Q: The target is a PIN domain-containing protein from Cyclobacteriaceae, with this sequence: MIVPDTNIWIEFFKQSDHITPQIKDLLKHRQIATLEPIFSELIYGVRTNDEKEIVLSYWRILPKLNFSLLKAAEFANSNNYLNLGIGLIDAVIIEPVISNNLKLWTLDKKISRVVDAQFLY

The starting minibinder has this sequence: NEKDKKKDELAITLAKNLLETAYYFFGGKVIKIFKIISKSKGSLEEKKKIIKEAVKAYLKDPEEQENLLEILEFILRYFERRRNQ

Modelled complex:
């Protein structure tokens, strides 16, 4: 199971040549899970009602991981994320991926440098 | 213009990708009925009624029914808007 970060989803909705085929293949094989914080960031950034409905439609389809703000905050604190420039919302995405032994797909190099390679897609 | 044409092509592609994803997760029978009904004659409200009956007939879980129905009604409204332009 792969968890695409917010920016991966944005590239898919733009139909980026590199990202789109990979997402379509993962969707076909039901290998994608998501998190409410990821789709909350997507909804926050939509510019039209049609964009919103597309994002909400994928939210209705996809398997969703549970998360806890406090558990993620404790995890981030224990790993010194504040001093590494990793925000709380990023921690809320990272922690459930690690605790479920899944793989995060991200374009953010700050996250890639901090998260163990076994948890990166 | 080219910007508007590219925007229209993107929107169509995203709707088709969404329908394809719904096929993978909810099964093909309702999606096949949707494709037939979306292209047929009739009012938007008539099509919505037929699609709702199909969703209820082929899916047992009420949460899946609601999720799929919301998705299909959105795609149907989108296609009807473009057809009437």

A: All structures and binding outcomes discussed here come from computation rather than experiment.

Q: With the starting binder as the template, what do L14V, A22L, Y24F and F74E do together?

A: This mutant scores far below the template and is dropped. On binder helix 1, V14 keeps the target's I54 but loses F13 and Q15, although L22 now rests against the target's I61 and F24 adds its L27 and R30. On helix 4, E74 gives up the target's D50 and I54 and sits near the like charge of E53. Repulsion may contribute, but the four changes cannot be judged separately.

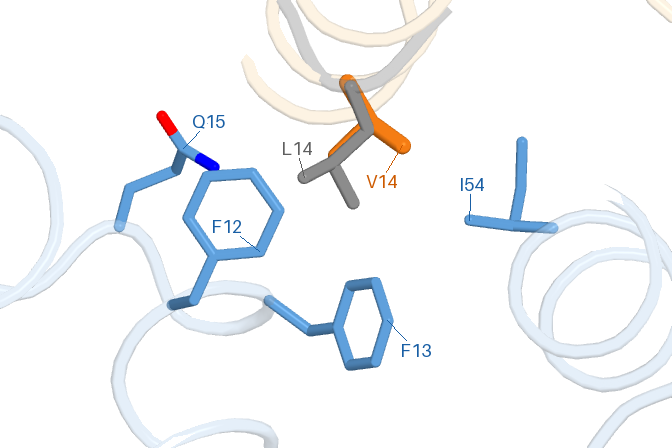
L14V near target F12, F13, Q15 and I54, with the old side chain gray, the new one orange and target residues blue. The close-ups each come from a single predicted structure, whose polar contacts are dashed; only those that persist from model to model count as bonds in the text.

Q: What about L14N alone?

A: It is expected to help, and this mutant becomes the template. Leucine simply lies against the target's F13, Q15 and I54. Asparagine stays against F13 and hydrogen bonds to its backbone and to Q15, while the binder's L18 picks up I54. The site seems to suit a small amide that can satisfy polar groups a leucine only covers.

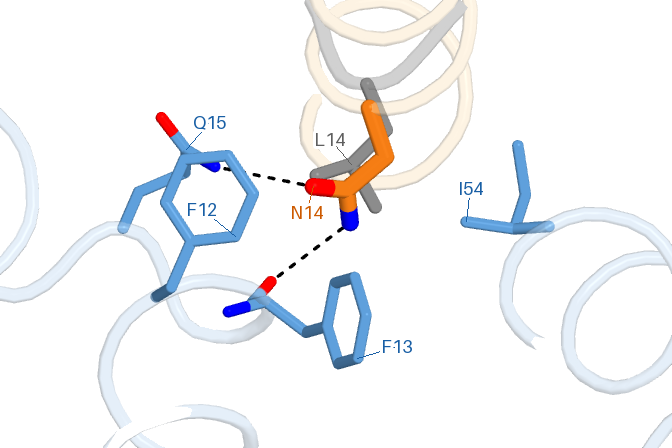
L14N with target F12, F13, Q15 and I54.

Q: How does L10Y fare, one turn earlier on helix 1?

A: It scores about level with the template, so L10 stays. Both side chains touch the target's K14 and Q15, and tyrosine adds a hydrogen bond to the K14 backbone. An extra bond need not bring a gain, perhaps because its partners must give up bonds to water.

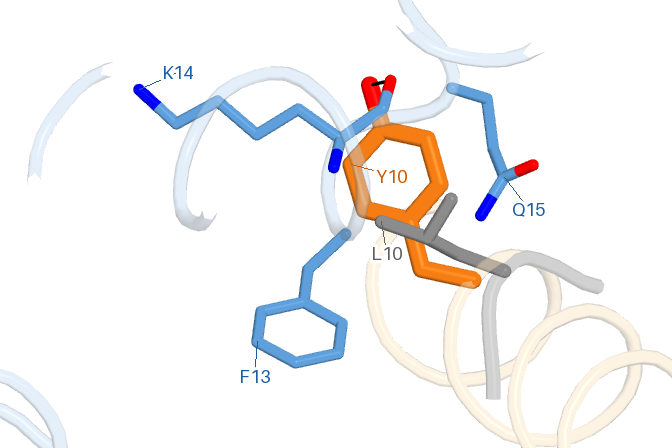
L10Y beside target F13, K14 and Q15.

Q: And F74L, on helix 4?

A: The mutant is a poorer predicted binder. Phenylalanine spans the target's D50, E53 and I54, whereas leucine reaches only E53. A new salt bridge from the binder's R77 to the target's E53 does not make up the difference. The broad ring probably covers this stretch of target helix better, and it is retained.

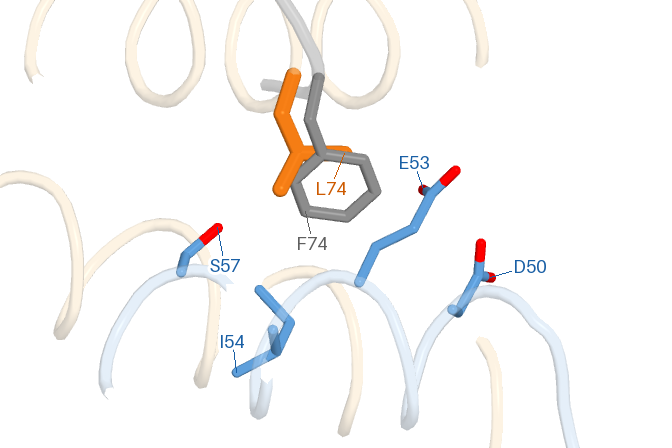
F74L with target D50, E53, I54 and S57.

Q: What happens with N67Q, on the same helix?

A: It is expected to hurt, so N67 remains. Glutamine preserves the hydrogen bond to the backbone of the target's R60 and also touches I61. However, the binder's I71 loses the target's S57 and R60, and its T21 loses I61. The longer side chain may keep its bond at the expense of nearby packing.

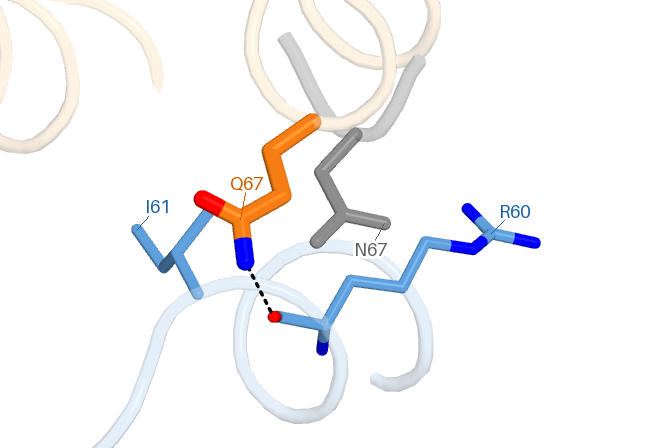
N67Q beside target R60 and I61.

Q: Back on helix 1, what does N17D do?

A: It makes little predicted difference, and the template is unchanged. Asparagine hydrogen bonds to the target's Q15 and K24. Aspartate keeps the Q15 bond and forms a salt bridge with K24, so either a neutral or an acidic partner appears to serve these two residues.

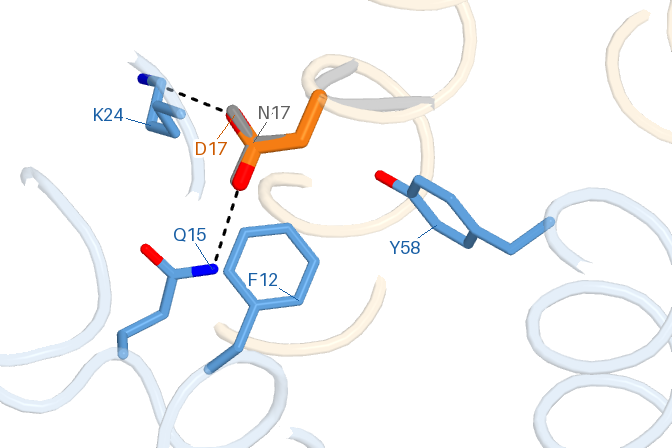
N17D among target F12, Q15, K24 and Y58.

Q: How about F25Y, farther along that helix?

A: It scores about the same as the template and is not adopted. Tyrosine lies against the target's R30 and I61 just as phenylalanine does. The shared ring seems to do the work, with the hydroxyl finding no bonding partner on the target.

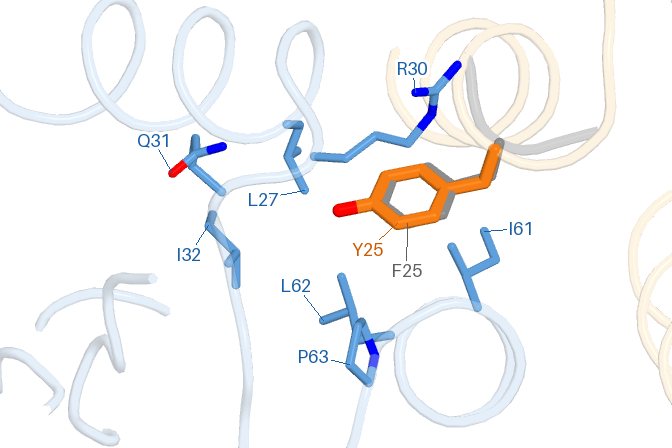
F25Y with target residues including L27, R30, I61 and P63.

Q: And its neighbour, F26Y?

A: That is also expected to be neutral, so F26 stays. Phenylalanine only grazes the target's I61, and tyrosine merely brushes R60 and I61. At the fringe of the interface, an added hydroxyl probably has little to act on.

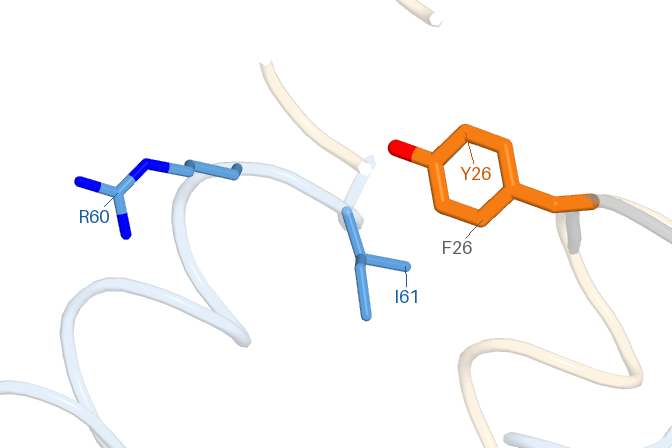
F26Y near target R60 and I61.

Q: What if N17V, T21L, F25Q and F26Y come together?

A: The mutant is expected to be a much weaker binder and is set aside. V17 touches the target's Y58 but cannot keep the side-chain hydrogen bonds to Q15 and K24. L21 loses the target's Y58, Q25 trades packing against R30 and I61 for a bond to the I61 backbone, and Y26 settles against I61. The binder's N14 also loses its bond to the target's F13. Since F26Y alone is neutral, suspicion falls on the other changes or on the combination.

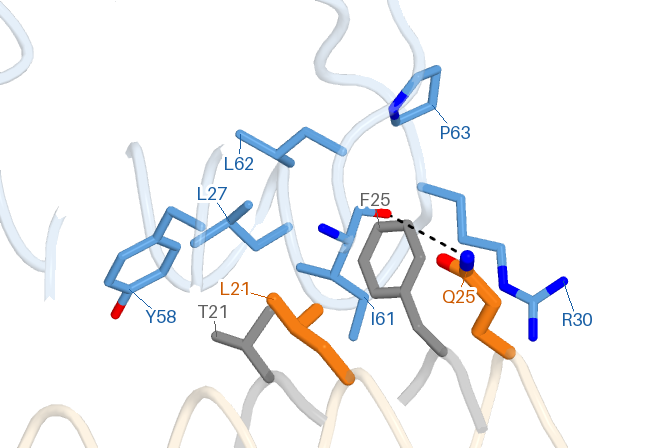
T21L and F25Q with target L27, R30, Y58, I61, L62 and P63.

Q: What is the prediction for N14D?

A: It scores far below the template, which keeps N14. Aspartate still bonds to the target's Q15 and touches I54, but the hydrogen bond to the F13 backbone disappears. Though similar in shape to asparagine, aspartate has no side-chain hydrogen to donate. Losing that donor while placing a charge beside hydrophobic I54 could explain the drop.

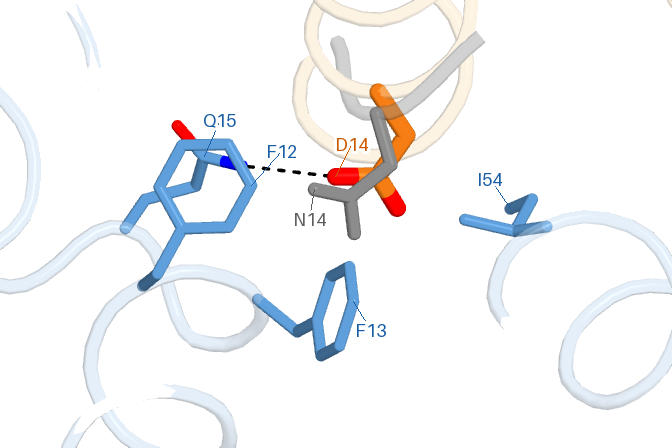
N14D among target F12, F13, Q15 and I54.

Q: How does L18Y, on helix 1, compare?

A: It is a far poorer predicted binder, so L18 is kept. Leucine fits among the target's I54, S57 and Y58. Tyrosine holds S57 and Y58 but exchanges I54 for I61, while the binder's T21 loses I61 and its E70 loses the target's R60. The ring may be too bulky to fit without disturbing its neighbours.

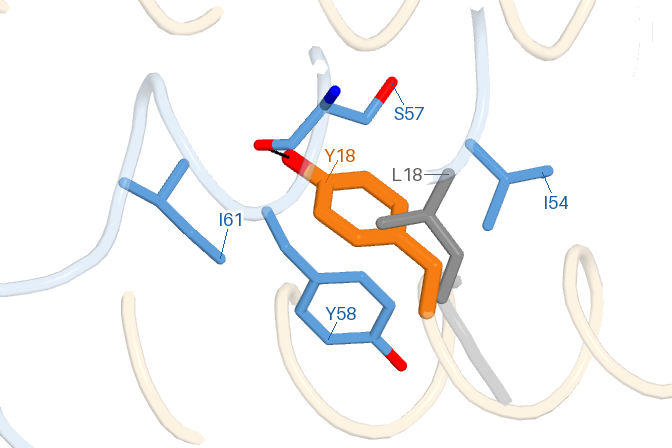
L18Y with target I54, S57, Y58 and I61.

Q: What about A15P, L18H, E70G and I71G as a set?

A: They are expected to hurt badly, and none is kept. The mutant cannot be placed reliably on the target, so its contacts are unknown. In the template, these positions face the target's I54, S57, Y58, R60 and I61. Proline and glycine tend to destabilize helices, and two hydrophobic side chains are replaced, but no single change can be blamed.

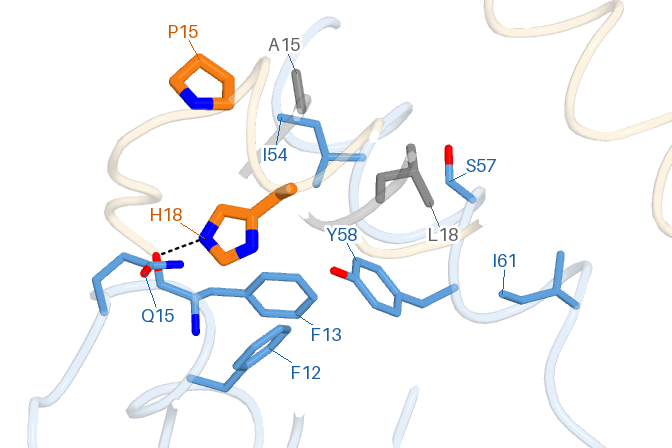
L18H and A15P with target residues including I54, S57, Y58 and I61.

Q: What does F25M do?

A: This mutant is expected to be a weaker binder, and F25 stays. Methionine keeps the target's I61 but no longer reaches R30, and the binder's L18, T21 and I71 lose some packing too. Given that tyrosine is tolerated, the position seems to prefer a flat aromatic ring to a flexible chain.

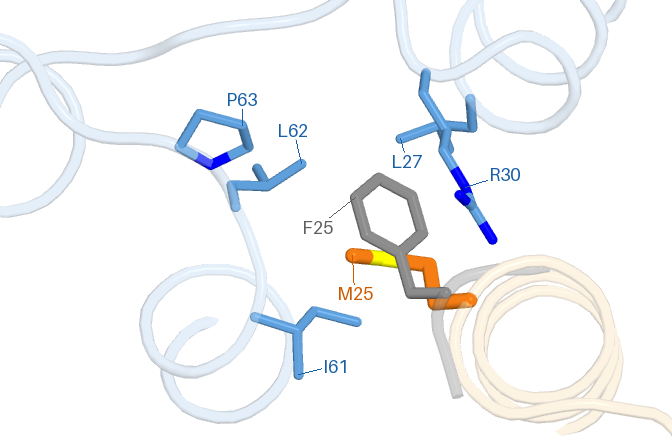
F25M near target L27, R30, I61, L62 and P63.

Q: And N14M?

A: It scores far below the template and is discarded. Methionine touches the target's F13, Q15 and I54, as the original leucine does, but makes neither of asparagine's hydrogen bonds. The salt bridge from the binder's E20 to the target's K24 also goes. Hydrophobic contact appears to be a poor substitute for the amide's bonds.

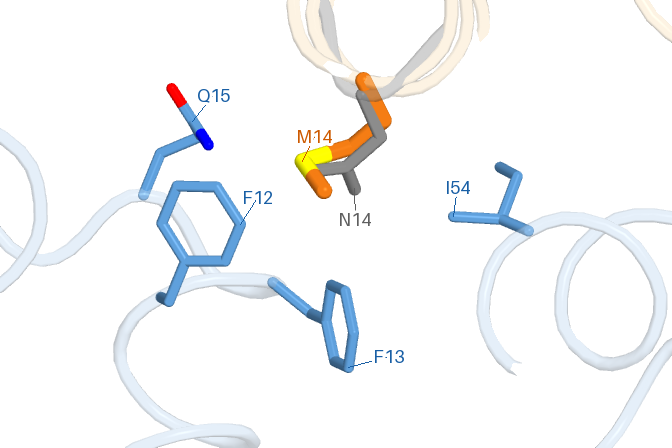
N14M beside target F12, F13, Q15 and I54.

Q: How do L10A, N14H, L18P and Y24R fare together?

A: They give a much poorer predicted binder, leaving the template as it is. No dependable bound arrangement emerges to compare with the old contacts, which include the target's F13, K14, Q15, K28 and Y58. All four changes fall on the binding face of helix 1. Proline may distort that helix, though its effect is not isolated.

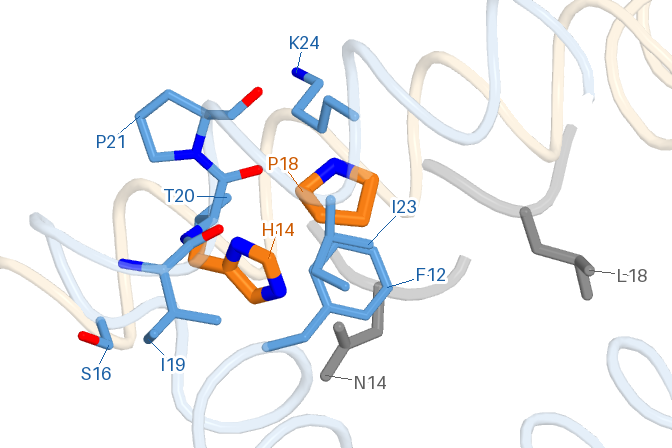
N14H and L18P, with the mutant laid onto the template's pose, near target F12, S16, I19, T20, P21, I23 and K24.

Q: What about T21E, on the same face?

A: It is expected to hurt a great deal, so T21 remains. Threonine nestles among the target's L27, Y58 and I61. Glutamate loses I61, and the binder's L18 loses both the target's I54 and a backbone hydrogen bond with Y58. A long, charged side chain is probably ill suited to this largely hydrophobic patch.

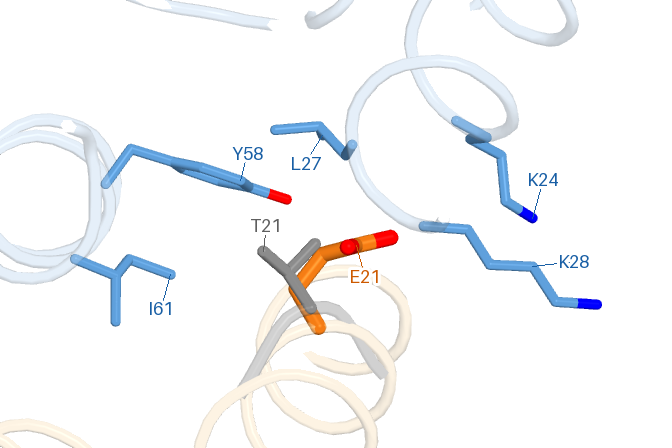
T21E among target K24, L27, K28, Y58 and I61.

Q: What comes of combining K7Y, A11I, N17D and E70A?

A: This mutant is expected to be a stronger binder, and it becomes the template, carrying all four changes along with N14. Neither K7 nor A11, early in helix 1, has a consistent contact with the target. Now Y7 lies against the target's T48 and E51 and hydrogen bonds to both, while I11 reaches its I54. D17 keeps the bond to the target's Q15 and forms a salt bridge with K24. A70 still touches the target's R60, which gains a hydrogen bond from the binder's N67. Because N17D alone is neutral, the enlarged interface is a plausible explanation, but the credit belongs to the set.

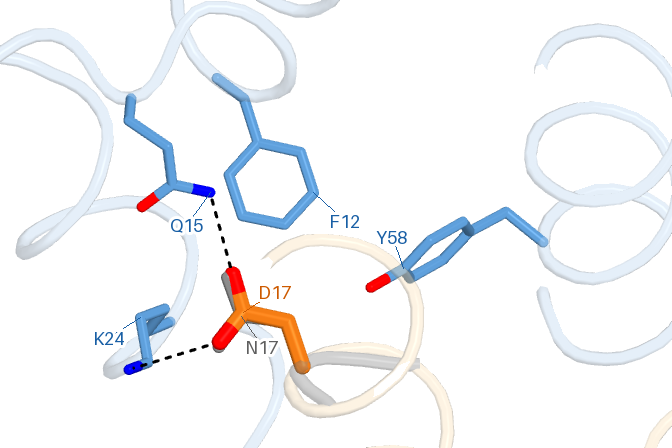
N17D with target F12, Q15, K24 and Y58.

Q: On that template, what does A70V do?

A: It scores about even, so A70 stays. Both side chains rest against the target's R60, although with valine the binder's N67 loses its bond to the R60 backbone. This helix 4 position appears to accept either small nonpolar residue.

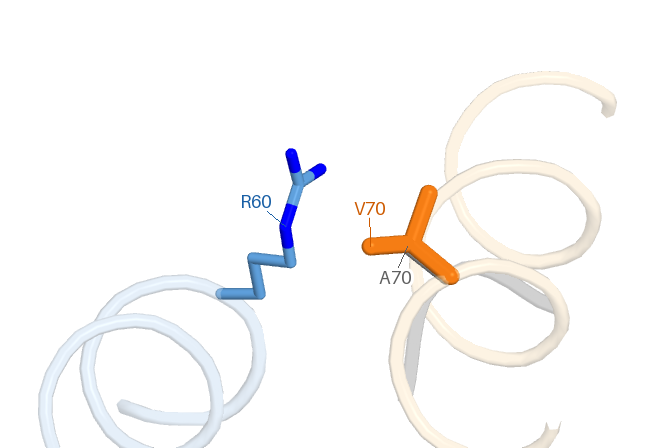
A70V beside target R60.

Q: And L18W?

A: It is expected to be a far weaker binder and is not kept. Tryptophan retains leucine's contacts with the target's S57 and Y58, adds hydrogen bonds to S57 and reaches I61. Yet the binder's T21 loses I61, and the target's R60 loses a hydrogen bond from binder N67 and its packing with binder I71. As with tyrosine, a large ring seems to crowd out neighbouring contacts.

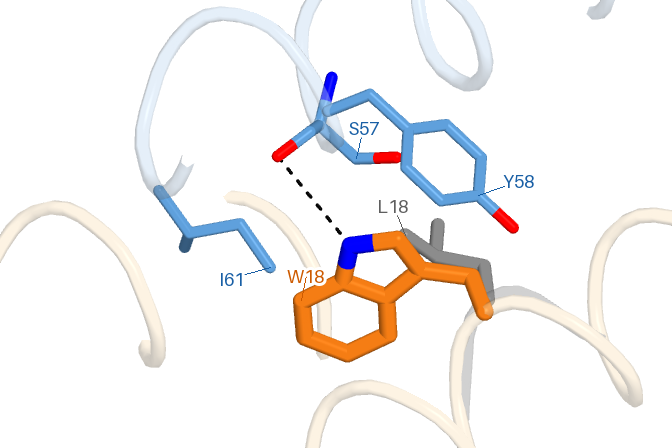
L18W with target S57, Y58 and I61.

Q: Which design is best overall?

A: The one carrying K7Y, A11I, L14N, N17D and E70A, which is a better predicted binder than the starting design and has a confidently modelled interface. Its sequence is: NEKDKKYDELIITNAKDLLETAYYFFGGKVIKIFKIISKSKGSLEEKKKIIKEAVKAYLKDPEEQENLLAILEFILRYFERRRNQ

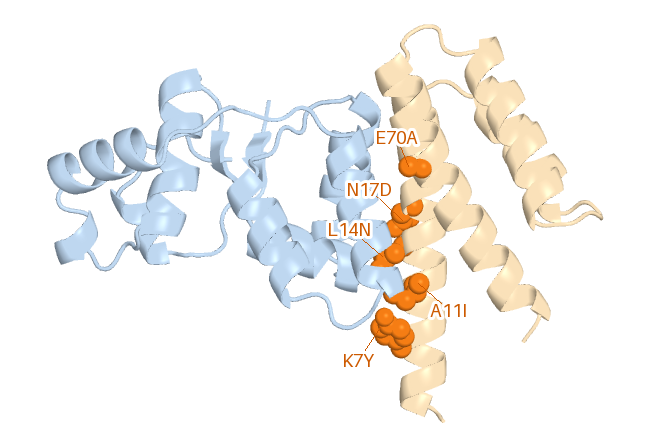
The whole final complex, with the target pale blue, the binder pale orange and side chains that differ from the start as orange spheres.

Q: What does this target want from a binder?

A: The predictions favor two helices presenting snug hydrophobic packing bordered by polar contacts. On helix 1, the clearest preference is asparagine at 14, bonding to the target's Q15 and F13 backbone; leucine, methionine and aspartate all score below it. Leucine at 18 and compact threonine at 21 suit the patch around the target's Y58 and I61. Position 25 favors phenylalanine or tyrosine against the target's R30 and I61, and position 17 takes asparagine or aspartate beside its Q15 and K24.

On helix 4, they favor asparagine at 67 for the target's R60 and phenylalanine at 74 across its D50, E53 and I54, with the binder's I71 packed between those sites. Tyrosine at 7 and isoleucine at 11 extend the interface toward the target's T48, E51 and I54, though their support comes only as a set with binder D17 and A70. Positions 10, 26 and 70 show some latitude.

The predictions argue against large rings at 18, acidic residues at 14 or 21, a longer amide at 67 and removing the rings at 25 or 74. Less directly, they also disfavor proline or glycine within the binding helices.